Student: What is the starting design, and how does it sit on its target?

The target is a BLUF domain-containing protein from Flavobacteriaceae: MIFQLTYRSKAVETINSKDLDNILQTARAVNSSLNITGCLVFFNNLFFQLLEGDQNSVTSLFSAIKTDHRHTNVELLVQEPTEDRLFPNWGMAYYPVNDKEVGKPEFEQFKRNLILLSDFSEAKTITEIRFWNEVKKKVLGF

The binder is a nanobody: QVQLQESGGGLVQAGGSLRLSCAASGNPDLFIYMGWYRQAPGKEREFVAAIFYNGIIAYADSVKGRFTISRDNAKNTVYLQMNSLKPEDTAVYYCASNLGQYWGQGTQVTVSS

This is the structural model for those sequences.
């Protein structure tokens, strides 16, 4: 039995690429050790994450995430048990975008890649569908 | 203000043991989990072990069975018992709180052959 949750949050105004690299490396290492998988999307100072794994491990990790001062307004959107993982191999998708870079080809490629990933994922649970809907709404403008 | 102070590093022969300590002070919400990372010369910093305040523990594969992490919540202190040390364990060991928000200054562990 896999436990899933999805949340969104707002990064602090002072967040920088070193903070993001630190978050990614720490999350990858700890999550791998606890057999937690998921996807983290960062765009325009917003974090969106889906976490999946053992319920005690996922819940404990989320408690630490809620107190992380590198973001605020942490909002748990959905949580539920499921039979299968959406991201059996860790998915990390982020683009540390300065607002002044809107319109650049690499930024448009990032958006296209997110659309393709969401379209080809086989999201089935309320948690998985909500995660992609939040990403589409806040990142892609839908 | 969060402060993390490591101690217990040193020089030890292969097969030996060391116990590292990390004393933490500051906002207790920032110690929901605490962990150890290490960095050898010329290598990236790598995860070693972490412990949540509720007792959930994670280990890197390279240290499972040899290292034991524990915590004393009353003292806000985390311990890393390192047994069966190998030269590959030589590194600066860093204590970190909550997903790497805060780091200690590090303590050197040197394992001689």
């Amino acid at each position: 039995m896999i436990f899933q949750l999805t949340y969104r949050s707002k990064a602090v105004e002072t967040i920088n690429s070193k903070d993001l690299d630190n978050i990614l490396q720490t999350a990858r290492a700890v999550n791998s050790s606890l057999n937690i998988t998921g996807c983290l999307v960062f765009f325009n100072n917003l974090f969106f994450q889906l976490l999946e794994g053992d319920q005690n491990s996922v819940t404990s990790l989320f408690s630490a995430i809620k107190t992380d001062h590198r973001h605020t307004n942490v909002e748990l959107l959905v949580q539920e048990p499921t039979e299968d993982r959406l991201f059996p191999n860790w998915g990390m998708a982020y683009y540390p975008v300065n607002d002044k870079e809107v319109g650049k080809p690499e930024f448009e490629q990032f958006k296209r890649n997110l659309i393709l990933l969401s379209d080809f994922s086989e999201a089935k649970t309320i948690t998985e569908i909500r995660f992609w809907n939040e990403v589409k709404k806040k990142v892609l403008g839908f | 203000q969060v402060q993390l102070q490591e101690s217990g590093g040193g020089l030890v022969q292969a097969g030996g043991s060391l116990r590292l300590s990390c004393a933490a002070s500051g906002n207790p919400d920032l110690f929901i989990y605490m962990g150890w990372y290490r960095q050898a010369p010329g290598k990236e910093r790598e995860f070693v072990a972490a412990i949540f305040y509720n007792g959930i523990i994670a280990y890197a594969d390279s240290v499972k069975g040899r290292f034991t992490i524990s915590r004393d919540n009353a003292k806000n202190t985390v311990y890393l018992q390192m047994n069966s040390l190998k030269p590959e364990d030589t590194a600066v060991y860093y204590c970190a709180s909550n997903l790497g928000q805060y780091w200690g200054q590090g303590t050197q562990v040197t394992v001689s052959s």

Tutor: All structures and effects here are computed, with each effect drawn from comparing predicted interfaces rather than from measurement. Numbering runs sequentially along each chain, not by an antibody scheme.

The nanobody covers a mostly helical patch. Its Tyr33 and framework Phe47 rest on target Val30. In CDR2, Phe52 lies against target Leu34, Ser60 and Leu61. In CDR3, Leu99 meets target Thr26, Leu61 and Ile65, while Asn98, Gln101 and Tyr102 hydrogen-bond to target Thr67 or His69.

Student: Give me a call on Ile32Asn: keep, cut, or indifferent?

Tutor: Keep; predicted binding improves. In CDR1, Ile32 packs against target Ser63 and Ala64, which asparagine only grazes. Binder Asn98 gains a hydrogen bond to the target's Thr67 backbone, though two packing contacts elsewhere go. A polar residue may suit this partly polar spot, but the contacts don't settle it. This mutant becomes the parent.

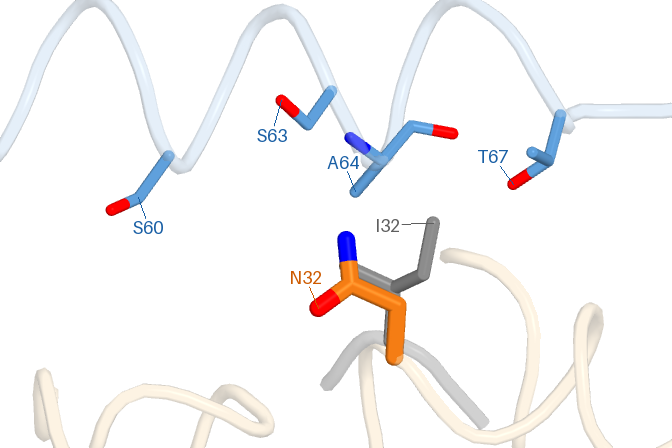
Ile32Asn near target Ser63 and Ala64, with the old side chain gray, the new one orange and target residues blue. These views use one predicted model apiece and draw its polar contacts as dashes; the discussion ignores those that don't recur across predictions.

Student: Is it true, as my colleague thinks, that Asn32Ala with Ile56Val and Ile57Thr binds more poorly than the parent?

Tutor: Yes, far more poorly by prediction, with no reliable pose. All three parent residues touch only lightly: Asn32 at target Ser63 and Ala64, and the two CDR2 isoleucines around target Leu34. Such slight contacts don't explain the drop, and no one mutation can be blamed.

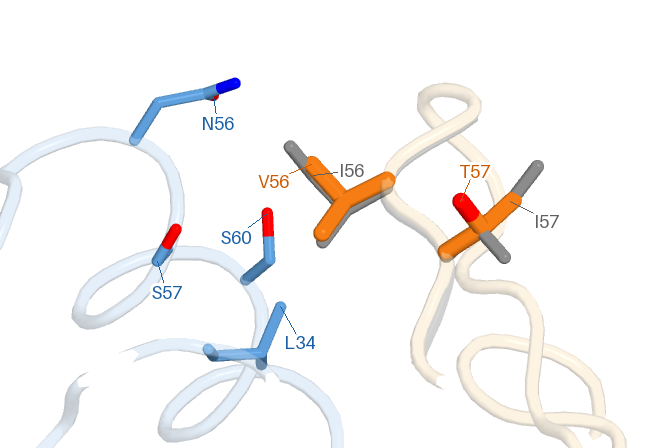
Ile56Val and Ile57Thr near target Leu34, Asn56, Ser57 and Ser60.

Student: Can you tell me whether binding gets worse or better with Asn98Pro?

Tutor: Much worse, most likely; the complex cannot be modelled with confidence. Asn98 makes two hydrogen bonds to target Thr67. Proline cannot reproduce them, but it also restricts the backbone, so a distorted CDR3 may be the real cost.

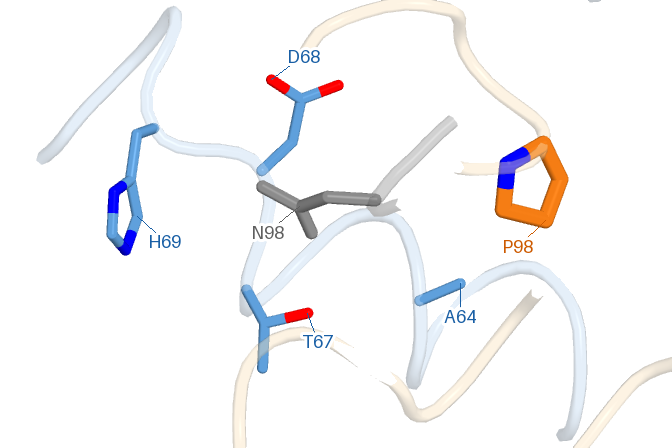
Asn98Pro laid onto the parent's pose, near target Thr67, Asp68 and His69.

Student: Is binding worse or better with Phe52Thr, Ala58Pro and Leu99Ile together?

Tutor: Predicted to be far worse, with no dependable placement. In the parent, Phe52 covers target Leu34, Ser60, Leu61 and Ala64, Ala58 touches Leu34, and Leu99 packs against Leu61, Ala64 and Ile65. Removing a ring, adding a proline or moving the side chain's branch could each spoil that fit.

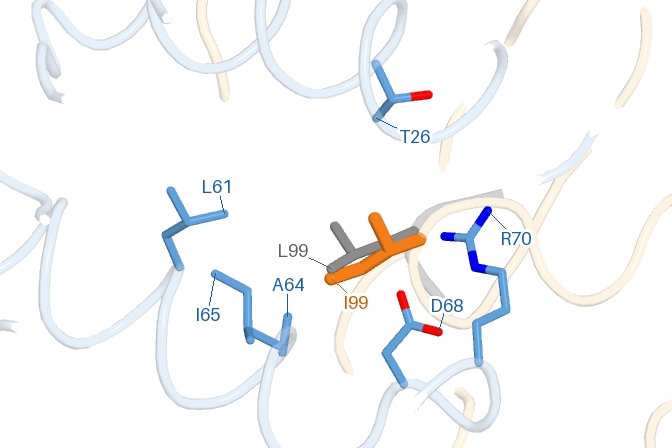
Leu99Ile laid onto the parent's pose, near target Leu61, Ala64 and Ile65.

Student: Would Asn98His plus Leu99Ile help or hurt the interaction?

Tutor: Hurt badly, the prediction says, and no convincing pose emerges. Histidine puts a ring where Asn98 bonds to target Thr67, and isoleucine crowds the backbone where Leu99 bonds to target Arg70. Either might disturb the loop, since Leu99Ile has not appeared alone.

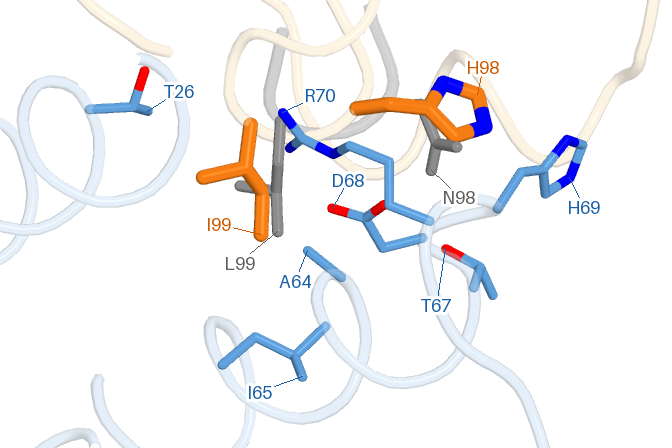
Asn98His and Leu99Ile near target Ile65, Thr67 and Arg70.

Student: After Asp29Glu and Ile56Val, does the nanobody bind more or less avidly?

Tutor: More avidly, as modelled. CDR1 position 29 just brushes target Thr67 with either acid. Val56 packs against target Asn56 and Ser60, whereas isoleucine only skimmed that helix. The shorter side chain may seat better, though the pair shares the credit. Both mutations carry forward.

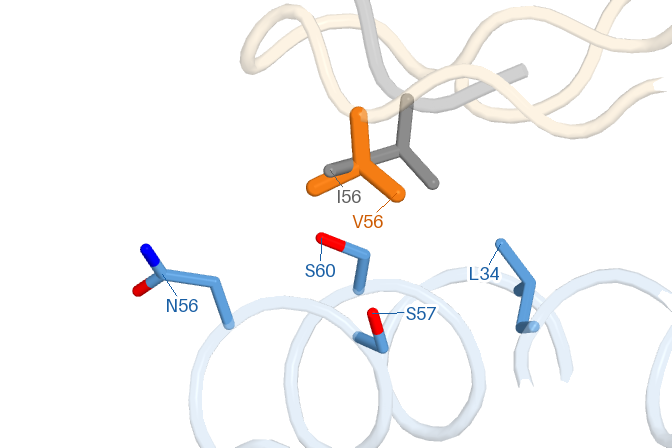
Ile56Val near target Leu34, Asn56 and Ser60.

Student: Your call on Leu99Phe: keep, cut, or indifferent?

Tutor: Cut; computed binding worsens. Phenylalanine retains leucine's packing on target Leu61, Ala64 and Ile65 and its backbone bond to Arg70, and also reaches Thr26. The contacts don't explain the loss, so touching more of the target is no guarantee.

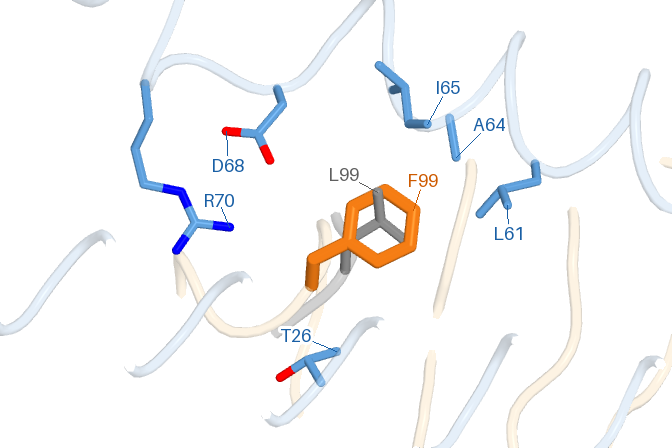
Leu99Phe near target Thr26, Leu61, Ala64 and Ile65.

Student: My colleague thinks Phe52Tyr with Tyr59Phe binds more strongly than the parent. Is that true?

Tutor: No, it is predicted to bind more poorly. Tyr52 keeps target Ser60 and Leu61 but loses Leu34. Position 59 bonds to target Ser33 through its backbone with either ring. A hydroxyl at 52 may be unwelcome among nonpolar neighbours, but that mutation is not isolated.

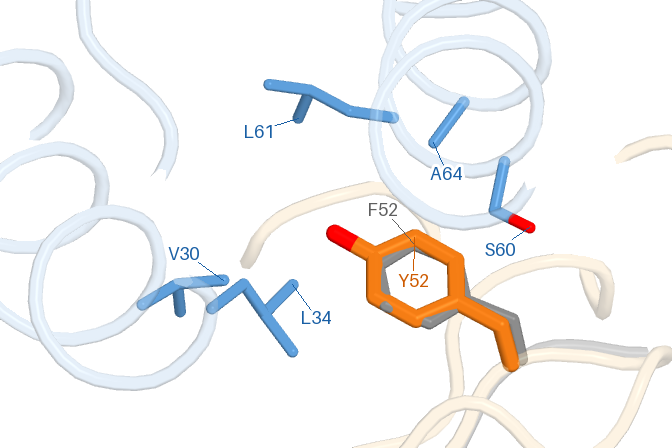
Phe52Tyr near target Leu34, Ser60 and Leu61.

Student: Does binding get worse or better with Leu30Phe, Phe52Tyr and Gly100Val?

Tutor: Much worse, most likely, with no trustworthy pose. In the parent, Leu30 rests on target His69, Phe52 lies against Leu34, Ser60 and Leu61, and Gly100 grazes Asn22. All three mutations add bulk, so crowding is plausible, and losing glycine may also strain CDR3.

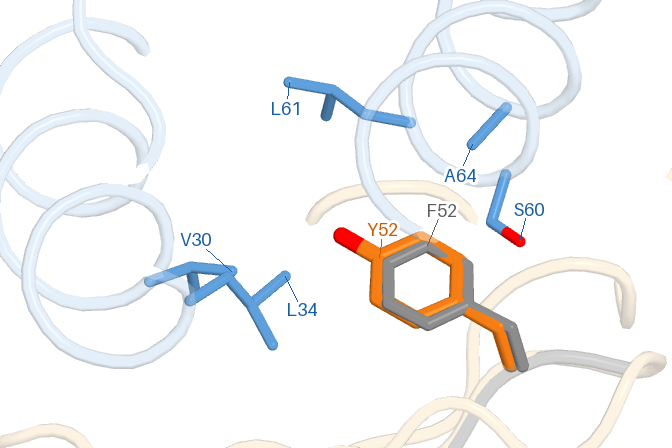
Phe52Tyr near target Val30, Leu34 and Leu61.

Student: And with Asn98Asp plus Leu99Phe, is it worse or better?

Tutor: Far worse in the prediction, which finds no secure pose. Leu99Phe alone costs less on this same parent, pointing to the aspartate. It cannot donate a side-chain hydrogen bond to target Thr67 as asparagine can, and its charge may be repelled by target Asp68.

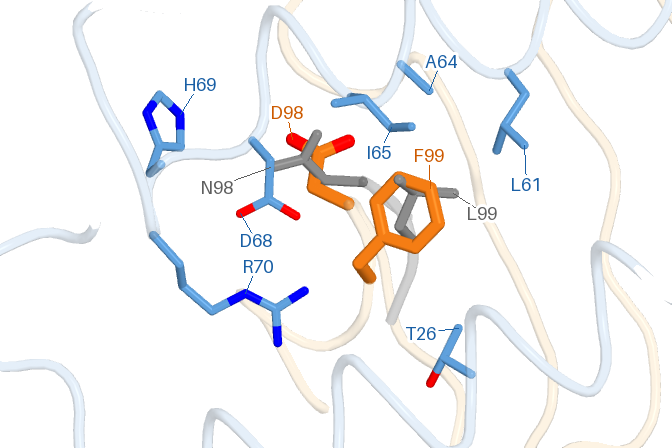
Asn98Asp and Leu99Phe near target Ile65, Asp68 and His69.

Student: Would Asn54Ser help or hurt?

Tutor: Help, by prediction. This CDR2 position hydrogen-bonds to target Ser60 with either residue, while contact with target Leu34 passes from binder Phe52 to Val56. Serine may make the same bond in less space, letting the loop settle differently. This is the new parent.

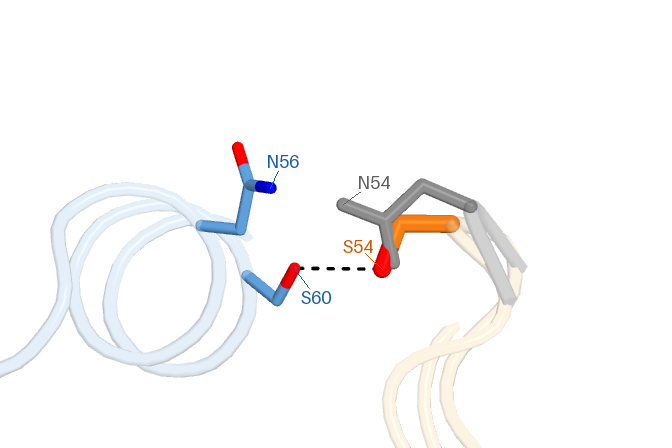
Asn54Ser near target Asn56 and Ser60.

Student: After Leu99Phe on this parent, is binding more or less avid?

Tutor: Less avid, the modelling suggests. Beyond leucine's target Ala64 and Ile65, the ring reaches Leu61 and Thr26, and the backbone bond moves from Arg70 to Thr26. However, binder Asn98 loses a bond to target Thr67, and Gln101 lets go of target Asp68. The ring may gain its contacts at its neighbours' expense.

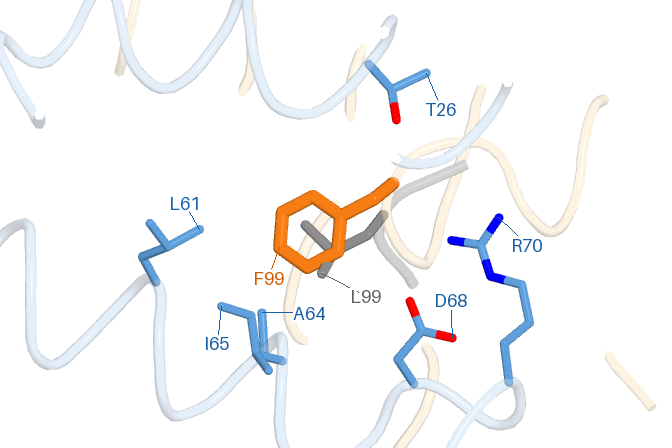
Leu99Phe near target Thr26, Leu61, Ile65 and Arg70.

Student: Give me a call on Ile57Thr with Leu99Phe: keep, cut, or indifferent?

Tutor: Indifferent; predicted binding is about flat, so the parent stays. Phe99 again packs broadly, now with backbone bonds to target Asn22 and Thr26, while binder Gln101 loses contacts with target Asp68 and His69. Thr57 seems to offset the ring's cost, though like isoleucine it hardly meets target Leu34, so its own contacts don't say why.

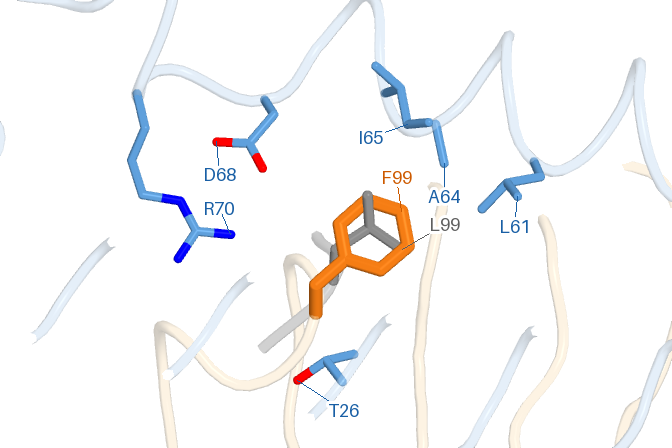
Leu99Phe near target Thr26, Leu61, Ala64 and Ile65.

Student: Is it true, as my colleague thinks, that Ala58Asp with Asn98Thr and Leu99Asn binds more poorly than the parent?

Tutor: Yes, far more poorly as computed, and no credible pose remains. Aspartate would put a charge against target Leu34, and Asn99 a polar amide against target Ala64 and Ile65. Threonine also replaces the asparagine bonded to target Thr67. The two polarity mismatches are suspects, but the effects cannot be separated.

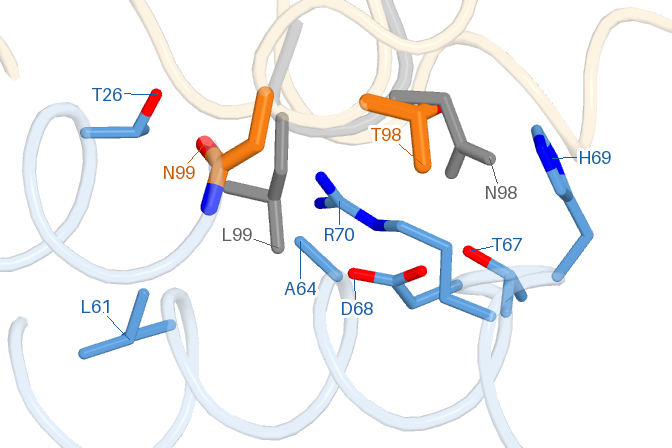
Asn98Thr and Leu99Asn laid onto the parent's pose, near target Leu61, Ala64 and Thr67.

Student: Can you tell me whether binding gets worse or better with Ile57Thr, Asn98Ser and Leu99Phe?

Tutor: Better, most likely. Thr57 still only brushes target Leu34. Ser98 gives up both bonds to target Thr67 and just grazes Arg70. Phe99 packs against target Thr26, Leu61, Ala64 and Ile65, with backbone bonds to Asn22 and Thr26, and binder Glu29 bonds to target Thr67 and His69.

Without Asn98Ser this combination only matches the parent, so serine makes the difference here, perhaps by giving the loop room to accommodate the ring. Asparagine's bonds are evidently dispensable in this setting. All three mutations carry forward.

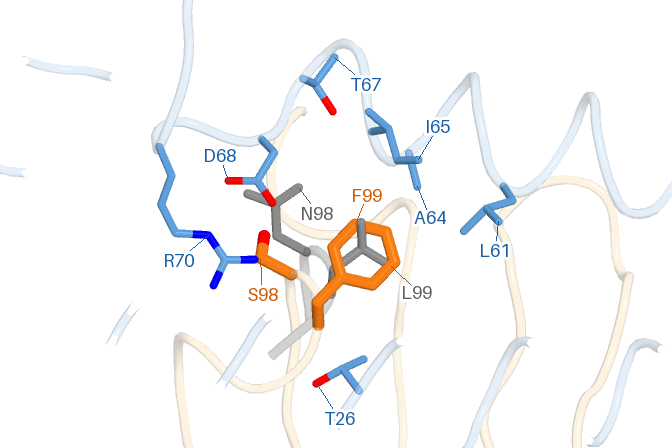
Asn98Ser and Leu99Phe near target Thr26, Leu61, Ile65, Thr67 and Arg70.

Student: Is binding worse or better with Phe52Gly?

Tutor: Predicted to be far worse, without a believable pose. The ring spans target Val30, Ser60, Leu61 and Ala64, bridging two helices. Glycine presumably leaves a hole there and loosens CDR2. The parent stays.

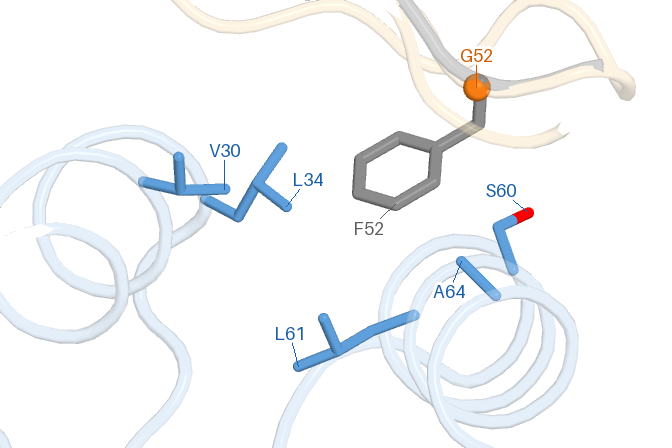
Phe52Gly laid onto the parent's pose, near target Val30, Ser60, Leu61 and Ala64.

Student: Which design comes out best overall?

Tutor: The one carrying Asp29Glu, Ile32Asn, Asn54Ser, Ile56Val, Ile57Thr, Asn98Ser and Leu99Phe. It is predicted to bind far better than the start, through a confidently modelled interface.

Its sequence is: QVQLQESGGGLVQAGGSLRLSCAASGNPELFNYMGWYRQAPGKEREFVAAIFYSGVTAYADSVKGRFTISRDNAKNTVYLQMNSLKPEDTAVYYCASSFGQYWGQGTQVTVSS

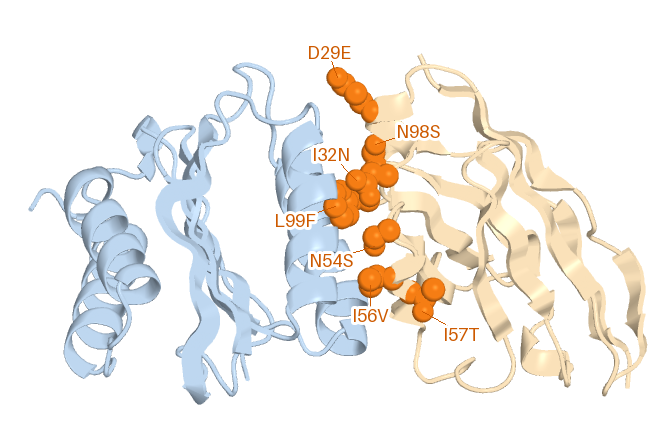
The final complex, with the target pale blue, the binder pale orange and side chains that differ from the start as orange spheres.

Student: So what does this target want from a binder?

Tutor: The predictions favor nonpolar cover for its helices. Binder Phe52 and Phe99 meet over target Leu61 and Ala64, Tyr33 and Phe47 cover target Val30, and the compact Val56 and Ala58 cover target Leu34. Phenylalanine at 99 is favored only alongside Thr57 and Ser98; by itself it trails leucine.

Around that core they favor polar partners: binder Asn32 for target Ser63, Ser54 for Ser60, Glu29 for His69, and Gln101 for Asp68 and Arg70, plus backbone bonds from binder positions 59 and 99.

They argue against stripping the ring from 52 and against proline or aspartate at 98. Less certainly, because these appear only in combinations, they disfavor tyrosine or threonine at 52, proline or a charge at 58, histidine or threonine at 98, and isoleucine or asparagine at 99.